The target is a helix-turn-helix domain-containing protein.

Target sequence: MTTAIATAELLTVPEVMARLKLGRSTVYDLIRSRRLTSITIGRARRVPADSVRDFINHEIEEAA

Starting minibinder: SEEDNKIIQKFINIIKEIIAGAPEKEILRKLKEAAKQARKRSSEKGRRLLKAYRWLKRRVKEKIVMLPVLEKLIEYLEKLKQ

Backbone model:
Amino acid sequence: MTTAIATAELLTVPEVMARLKLGRSTVYDLIRSRRLTSITIGRARRVPADSVRDFINHEIEEAA
Amino acid sequence: SEEDNKIIQKFINIIKEIIAGAPEKEILRKLKEAAKQARKRSSEKGRRLLKAYRWLKRRVKEKIVMLPVLEKLIEYLEKLKQ
């Protein structure tokens, strides 16, 4: 089963930490500053994978 | 030019040191020295190096340095040398 639901893929905070190689407090800082989009499902915070990709691309544009 | 490429390589090496976990103080010192050299270059490569320098300095100081962005920056700088 390989359904590419790119806009629907939701990451946990640890998954965001692993993708960005950032500490937990830094990831939460990014969420609080709205540099990463997040939603809450019950008590669980989720981050759309597209938000992570867009953040990375934006940072690359600013660096290059 | 060969001089521009040497400065670009210094930036690449500094970014690799960031990835390897080198101390922030040493990274900022090396970045400042490399930027001083880039500033002497009246070239497009020199201007692009200074843009990368300002971004790196800010993110290192803010402690928001992300491996995927650093890897892409290395790729960009390697292409800039070509």

Every structure here, and every gain, loss or tie, is a computational estimate rather than a measurement.

The first variant puts Ala52Gln/Lys72Tyr into the starting binder, our initial reference. Ala52 in helix 3 grazes target Ala63, and Lys72 in helix 4 rests against target Ile60. The pair is computed to be unfavorable. No reliable bound structure emerges, so contacts cannot explain the drop, though either larger side chain could crowd the target's C-terminal end.

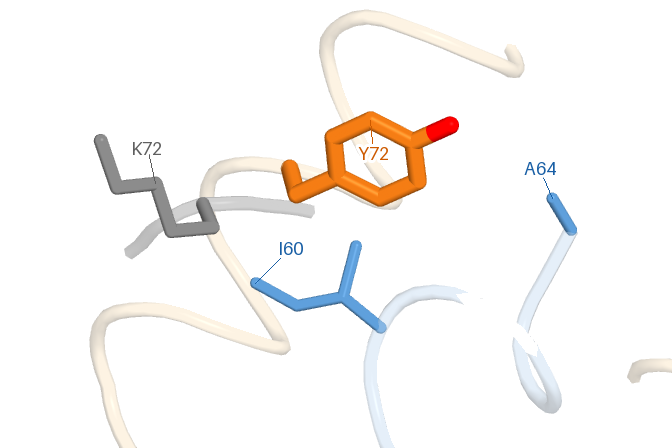
Lys72Tyr, with the old side chain in gray, the new one in orange, and target Ile60 and Ala64 in blue. Throughout, dashed lines are the polar contacts of just the one model drawn; a bond that most other predictions lack is treated as absent in the text.

Next is Met66Phe/Tyr76Asp. Met66, in the loop between binder helices 3 and 4, lies against target Leu20, Leu22, Phe55 and Glu59, while Tyr76 in helix 4 meets target Ala64. This is computed to be strongly unfavorable, and the binder's placement becomes uncertain. A rigid ring may not fit where flexible methionine does, or aspartate may be repelled by the target's acidic tail.

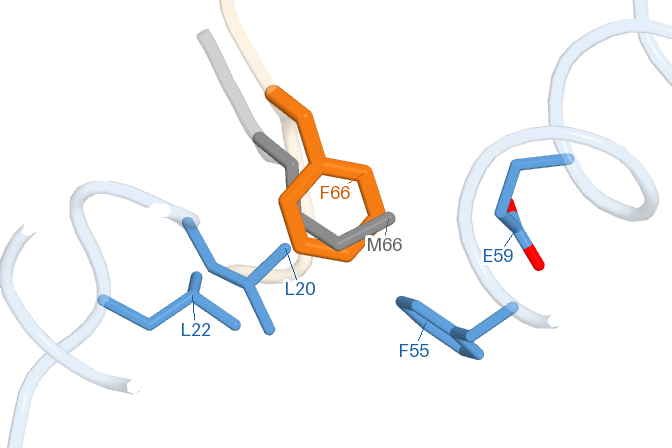
Met66Phe beside target Leu20, Leu22, Phe55 and Glu59.

Ala52Val/Val65Pro/Met66Ala changes that same methionine, the alanine near target Ala63, and loop residue Val65, which brushes target Lys21 and Leu22. The combination is computed to be strongly favorable and becomes the reference. Ala66 retains only target Leu20, Val52 and Pro65 make glancing contacts, and binder Lys51 gains packing against target Ala63. Since position 66 loses contacts, my guess is that a smaller side chain or a reshaped loop lets the binder seat better, but no swap can be credited alone.

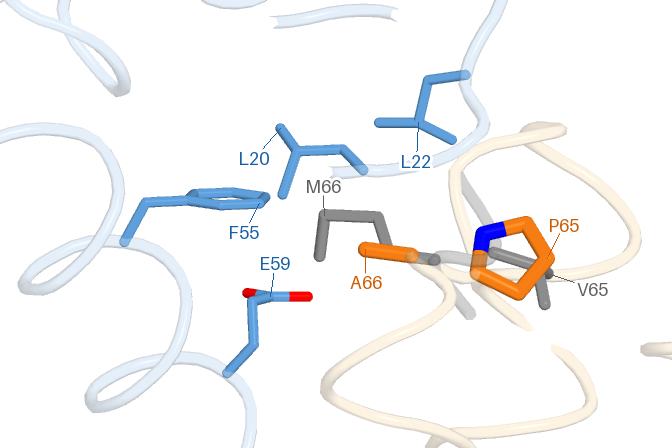
Met66Ala and Val65Pro with target Leu20, Leu22, Phe55 and Glu59.

Lys51Leu/Lys63Ile replaces two lysines. Lys51 in helix 3 hydrogen-bonds to the backbone of target Glu61 and Ala64 and leans on target Ala63 and Ala64; Lys63 in the loop only skims target Leu22 and Thr26. The result is computed to be highly unfavorable, with no dependable binding mode. Leucine's side chain cannot donate hydrogen bonds, and both swaps remove positive charge, which plausibly loosens the hold on the acidic tail.

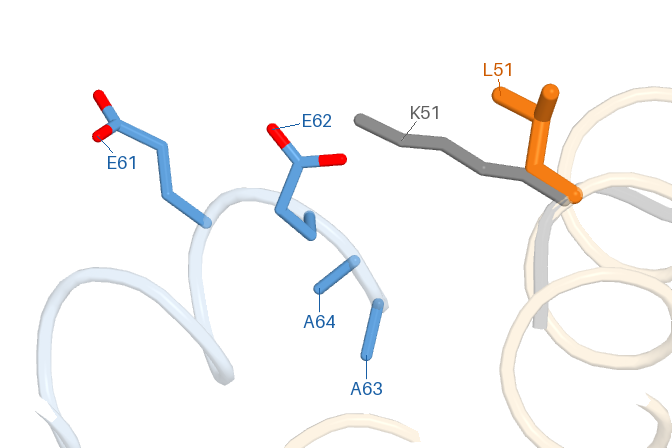
Lys51Leu, overlaid on the reference pose, with target Glu61, Glu62, Ala63 and Ala64.

In Val52Tyr/Ala66Asp, the outgoing valine just reaches target Ala63 and the alanine sits on target Leu20. Together the swaps are computed to be very unfavorable, and the complex cannot be modelled with confidence. Burying a carboxylate against leucine would be costly, and tyrosine may be too large for position 52.

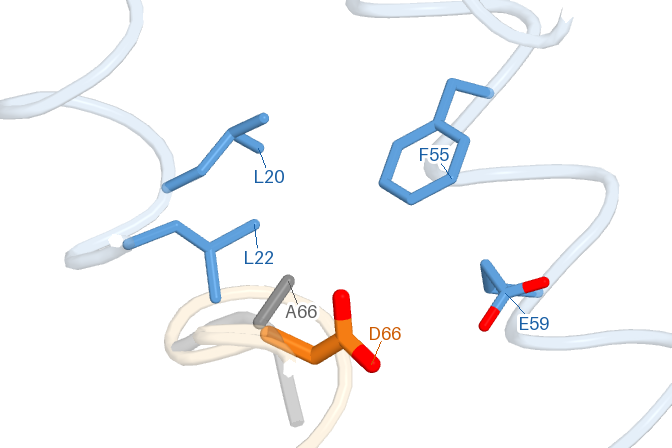
Ala66Asp, overlaid on the reference pose, with target Leu20, Leu22, Phe55 and Glu59.

Arg59Tyr/Lys72Tyr/Tyr76Asn spans both contacting helices. Binder Arg59 in helix 3 forms a salt bridge with target Glu59, while lying near the like charge of target Arg35. Binder Lys72 and Tyr76 touch target Ile60 and Ala64, respectively. This set is computed to be unfavorable by a wide margin. There is no trustworthy structure to inspect, but tyrosine cannot keep the salt bridge, making that swap one suspect.

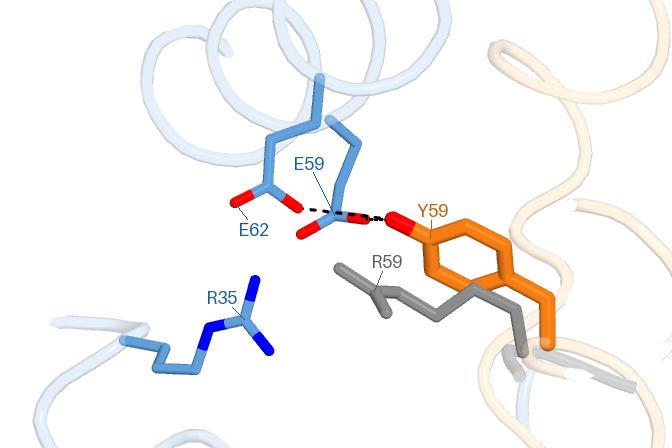
Arg59Tyr near target Arg35, Glu59 and Glu62.

Val52Phe/Lys63His/Tyr76Leu alters two light contacts, Val52 with target Ala63 and Lys63 with target Leu22 and Thr26, plus the packing of Tyr76 against target Ala64. It is computed to be strongly unfavorable. His63 now rests on target Thr26, but Phe52 still only grazes target Ala63, and Leu76 merely brushes target Ile60. Elsewhere, binder Lys51 loses its hydrogen bond to target Glu61 and its contact with target Ala63, and binder Trp55 loses its hydrogen bond to target Glu59. Bulk at 52 or lost packing at 76 may shift the target's tail away from helix 3.

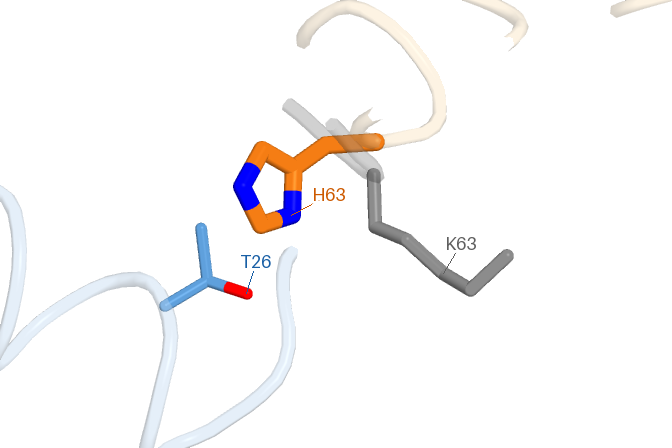
Lys63His next to target Thr26.

With Arg59Trp/Leu73Met, the residues replaced are the arginine paired with target Glu59 and a helix 4 leucine that contacts target Ala63. The change is computed to be very unfavorable and leaves the docking unresolved. Losing the salt bridge is again a reasonable explanation, although the methionine's effect cannot be separated out.

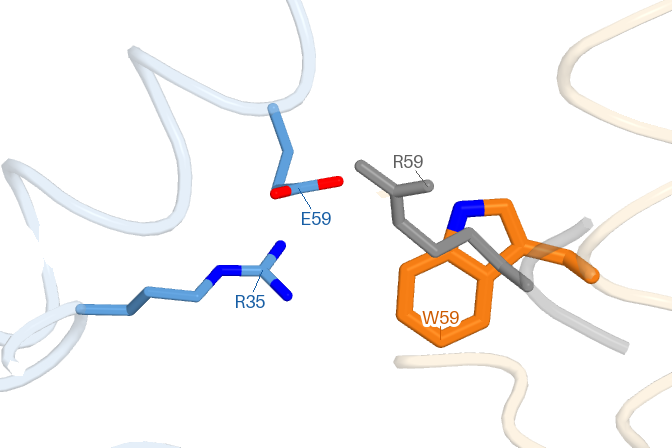
Arg59Trp with target Arg35 and Glu59.

Ile19Glu/Ile64Val involves Ile19 in helix 1, which just reaches target Lys21, and Ile64 in the loop, which lies against target Thr26 and Leu30. The effect is computed to be about neutral, so the reference stays. Glu19 makes a backbone-mediated hydrogen bond with target Lys21, while Val64 keeps target Thr26 but loses Leu30. A small gain and loss may cancel, or neither may matter much.

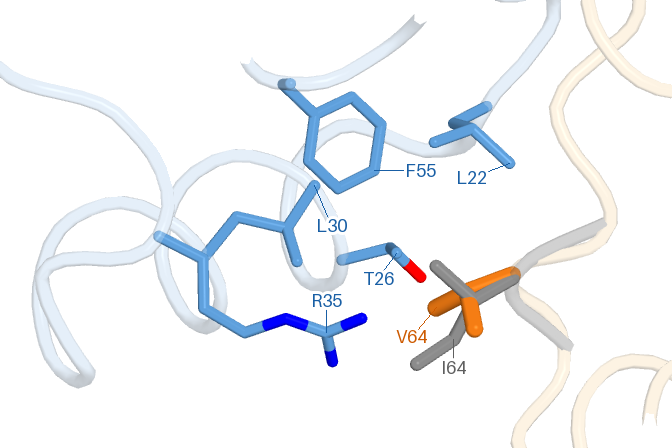
Ile64Val among target Leu22, Thr26, Leu30, Arg35 and Phe55.

Now take Trp55Tyr/Pro65Val. Trp55 in helix 3 hydrogen-bonds to target Glu59 and covers target Glu59, Glu62 and Ala63, while Pro65 skims target Leu22. This pair is computed to be favorable and is carried forward as the reference. Tyr55 keeps the same partners and the hydrogen bond, and Val65, the starting residue restored, still only skims target Leu22. The contacts don't explain the gain; the smaller ring may fit better, or the loop may relax without proline.

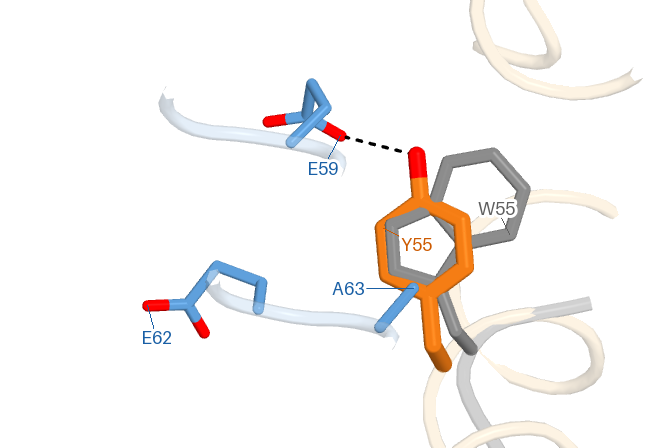
Trp55Tyr against target Glu59, Glu62 and Ala63.

Lys51Trp/Tyr55Pro/Val65Trp replaces the lysine holding the target's C-terminal backbone, the tyrosine bonded to target Glu59, and the valine near target Leu22. These swaps are computed to be highly unfavorable, with no credible bound arrangement. Proline probably disturbs helix 3 as well as removing the ring, and the tryptophans add considerable bulk.

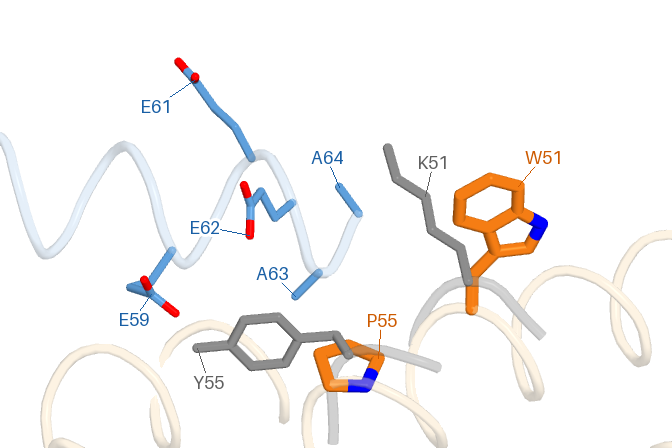
Lys51Trp and Tyr55Pro with target Glu59 and Glu61 through Ala64.

In Tyr55Phe/Arg59Lys/Pro68Val, the first two positions engage target Glu59, and Pro68, early in helix 4, sits against target Leu20 and Ile56. The variant is computed to be strongly unfavorable. Phe55 keeps the packing but has no hydroxyl for the hydrogen bond, Lys59 keeps the salt bridge, and Val68 loses target Leu20. Binder Lys51 also loses its bond to target Glu61, and binder Ala66 loses a contact it makes with target Leu22 in the reference. A new salt bridge from binder Arg58 to target Glu62 and new packing of binder Ile64 against target Leu22 apparently don't compensate. I suspect the missing hydroxyl or proline, but neither is isolated.

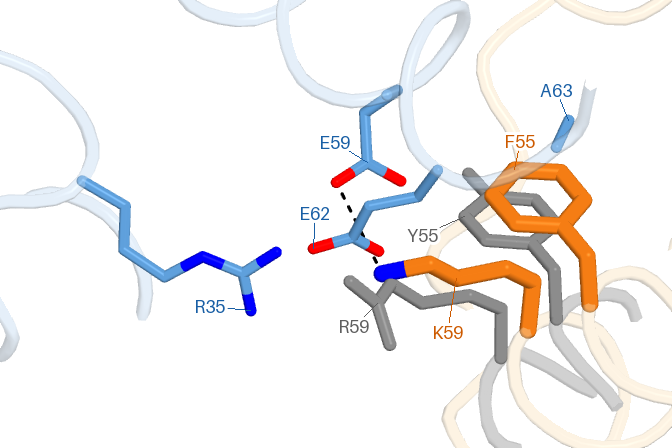
Tyr55Phe and Arg59Lys with target Arg35, Glu59, Glu62 and Ala63.

Lys51Asp/Tyr55Arg/Leu67Tyr changes both helix 3 residues that hydrogen-bond to the target's tail, along with Leu67 in helix 4, which bonds backbone to backbone with target Leu20 and leans on target Lys21. The outcome is computed to be very unfavorable, and no placement is convincing. Aspartate would bring negative charge close to target Glu61, Glu62 and the chain end, so repulsion is a likely contributor.

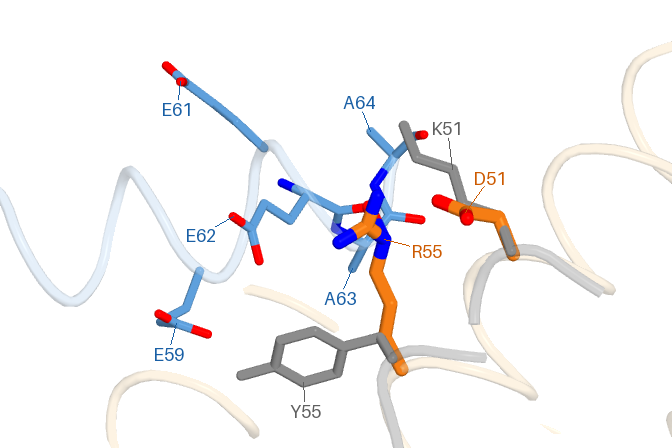
Tyr55Arg and Lys51Asp with target Glu59 and Glu61 through Ala64.

Lys51Trp/Tyr55His/Ile64Asp revisits those two hydrogen-bond donors and adds the loop isoleucine lying on target Thr26 and Leu30. By a large margin, it is computed to be unfavorable. Without a reliable structure I can only infer why: aspartate suits a leucine neighbor poorly, tryptophan lacks lysine's charge, and histidine may not reach as far as tyrosine.

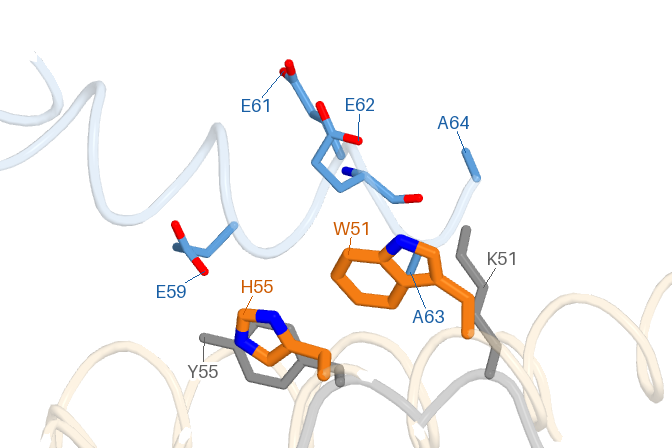
Lys51Trp and Tyr55His with target Glu59 and Glu61 through Ala64.

Val52Ile/Arg59His/Val69His includes Val69 in helix 4, which nestles among target Ile56, Glu59 and Ile60. Val52 grazes target Ala63, and Arg59 supplies the salt bridge. The trio is computed to be strongly unfavorable, leaving the binding geometry uncertain. Histidine may be too large and polar at 69, and at 59 it would be mostly uncharged.

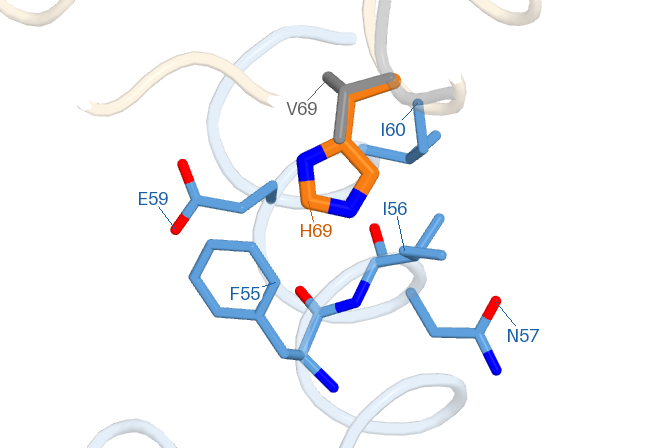
Val69His, overlaid on the reference pose, with target Phe55, Ile56, Asn57, Glu59 and Ile60.

Ile64Val/Tyr76Ile exchanges the isoleucine on target Thr26 and Leu30 and the tyrosine on target Ala64. This is computed to be essentially neutral and is not kept. Both new residues retain those contacts, which suggests that other nonpolar side chains can serve here and that position 76 doesn't need a ring.

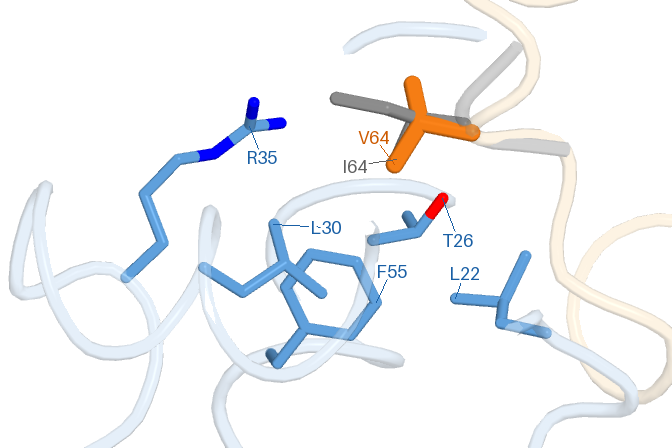
Ile64Val with target Leu22, Thr26, Leu30, Arg35 and Phe55.

In Lys63His/Lys72Tyr, the first lysine brushes target Leu22 and Thr26, and the second lies along target Ile56 and Ile60. The pair is computed to make little difference, and the reference stands. His63 keeps the same light contacts and Tyr72 retains only target Ile60, while binder Ala66 loses target Leu22 and binder Val69 loses target Ile60. Both swaps appeared in unfavorable variants earlier, so their companions there are the likelier causes, although the background has since changed.

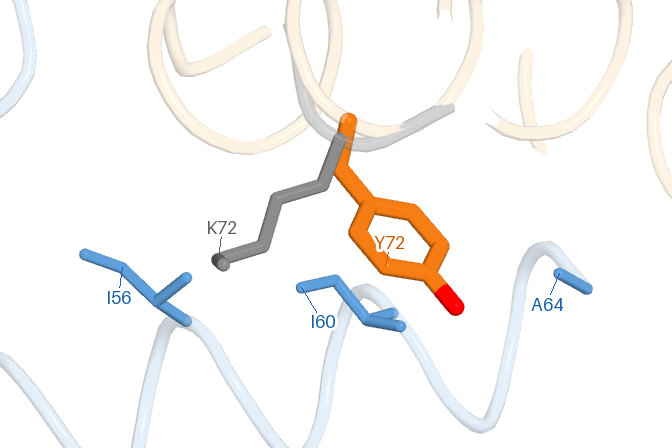
Lys72Tyr beside target Ile56, Ile60 and Ala64.

The best design overall is the start plus Ala52Val/Trp55Tyr/Met66Ala, computed to be far more favorable than the original and modelled with a confident interface.

Final sequence: SEEDNKIIQKFINIIKEIIAGAPEKEILRKLKEAAKQARKRSSEKGRRLLKVYRYLKRRVKEKIVALPVLEKLIEYLEKLKQ

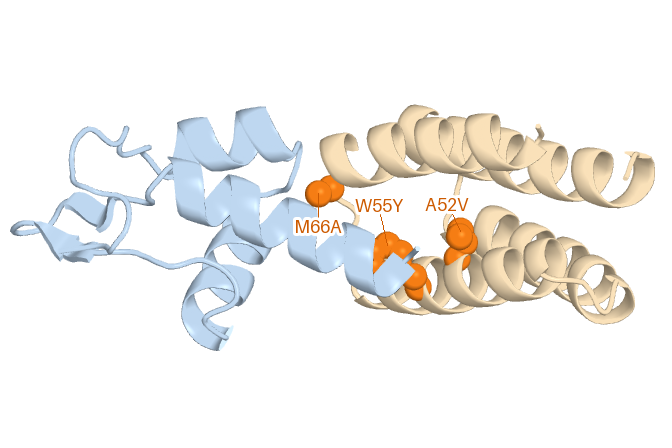
The whole final complex, with the target in pale blue, the binder in pale orange, and side chains that differ from the start as orange spheres.

For this target, the predictions favor a binder that holds the acidic C-terminal end through helix 3. That means lysine at 51 to bond to the backbone of target Glu61 and Ala64, a hydrogen-bonding aromatic such as tyrosine at 55, and a positive residue at 59, arginine in the best design, to pair with target Glu59.

They also favor compact nonpolar residues on the neighboring hydrophobic surface: binder Ala66 on target Leu20 and Leu22, Pro68 on target Leu20 and Ile56, and Val69 on target Ile56 and Ile60, with the backbone of binder Leu67 bonded to target Leu20. There is some latitude elsewhere in the binder, with histidine tolerated at 63, valine at 64, tyrosine at 72 and isoleucine at 76.

The predictions argue against residues larger than valine at 52, bulk at 66 or 69, aspartate at 51, 64 or 66, proline within helix 3, and giving up that helix's hydrogen bonds or salt bridge. Every variant combines several swaps, so each of these preferences remains an inference.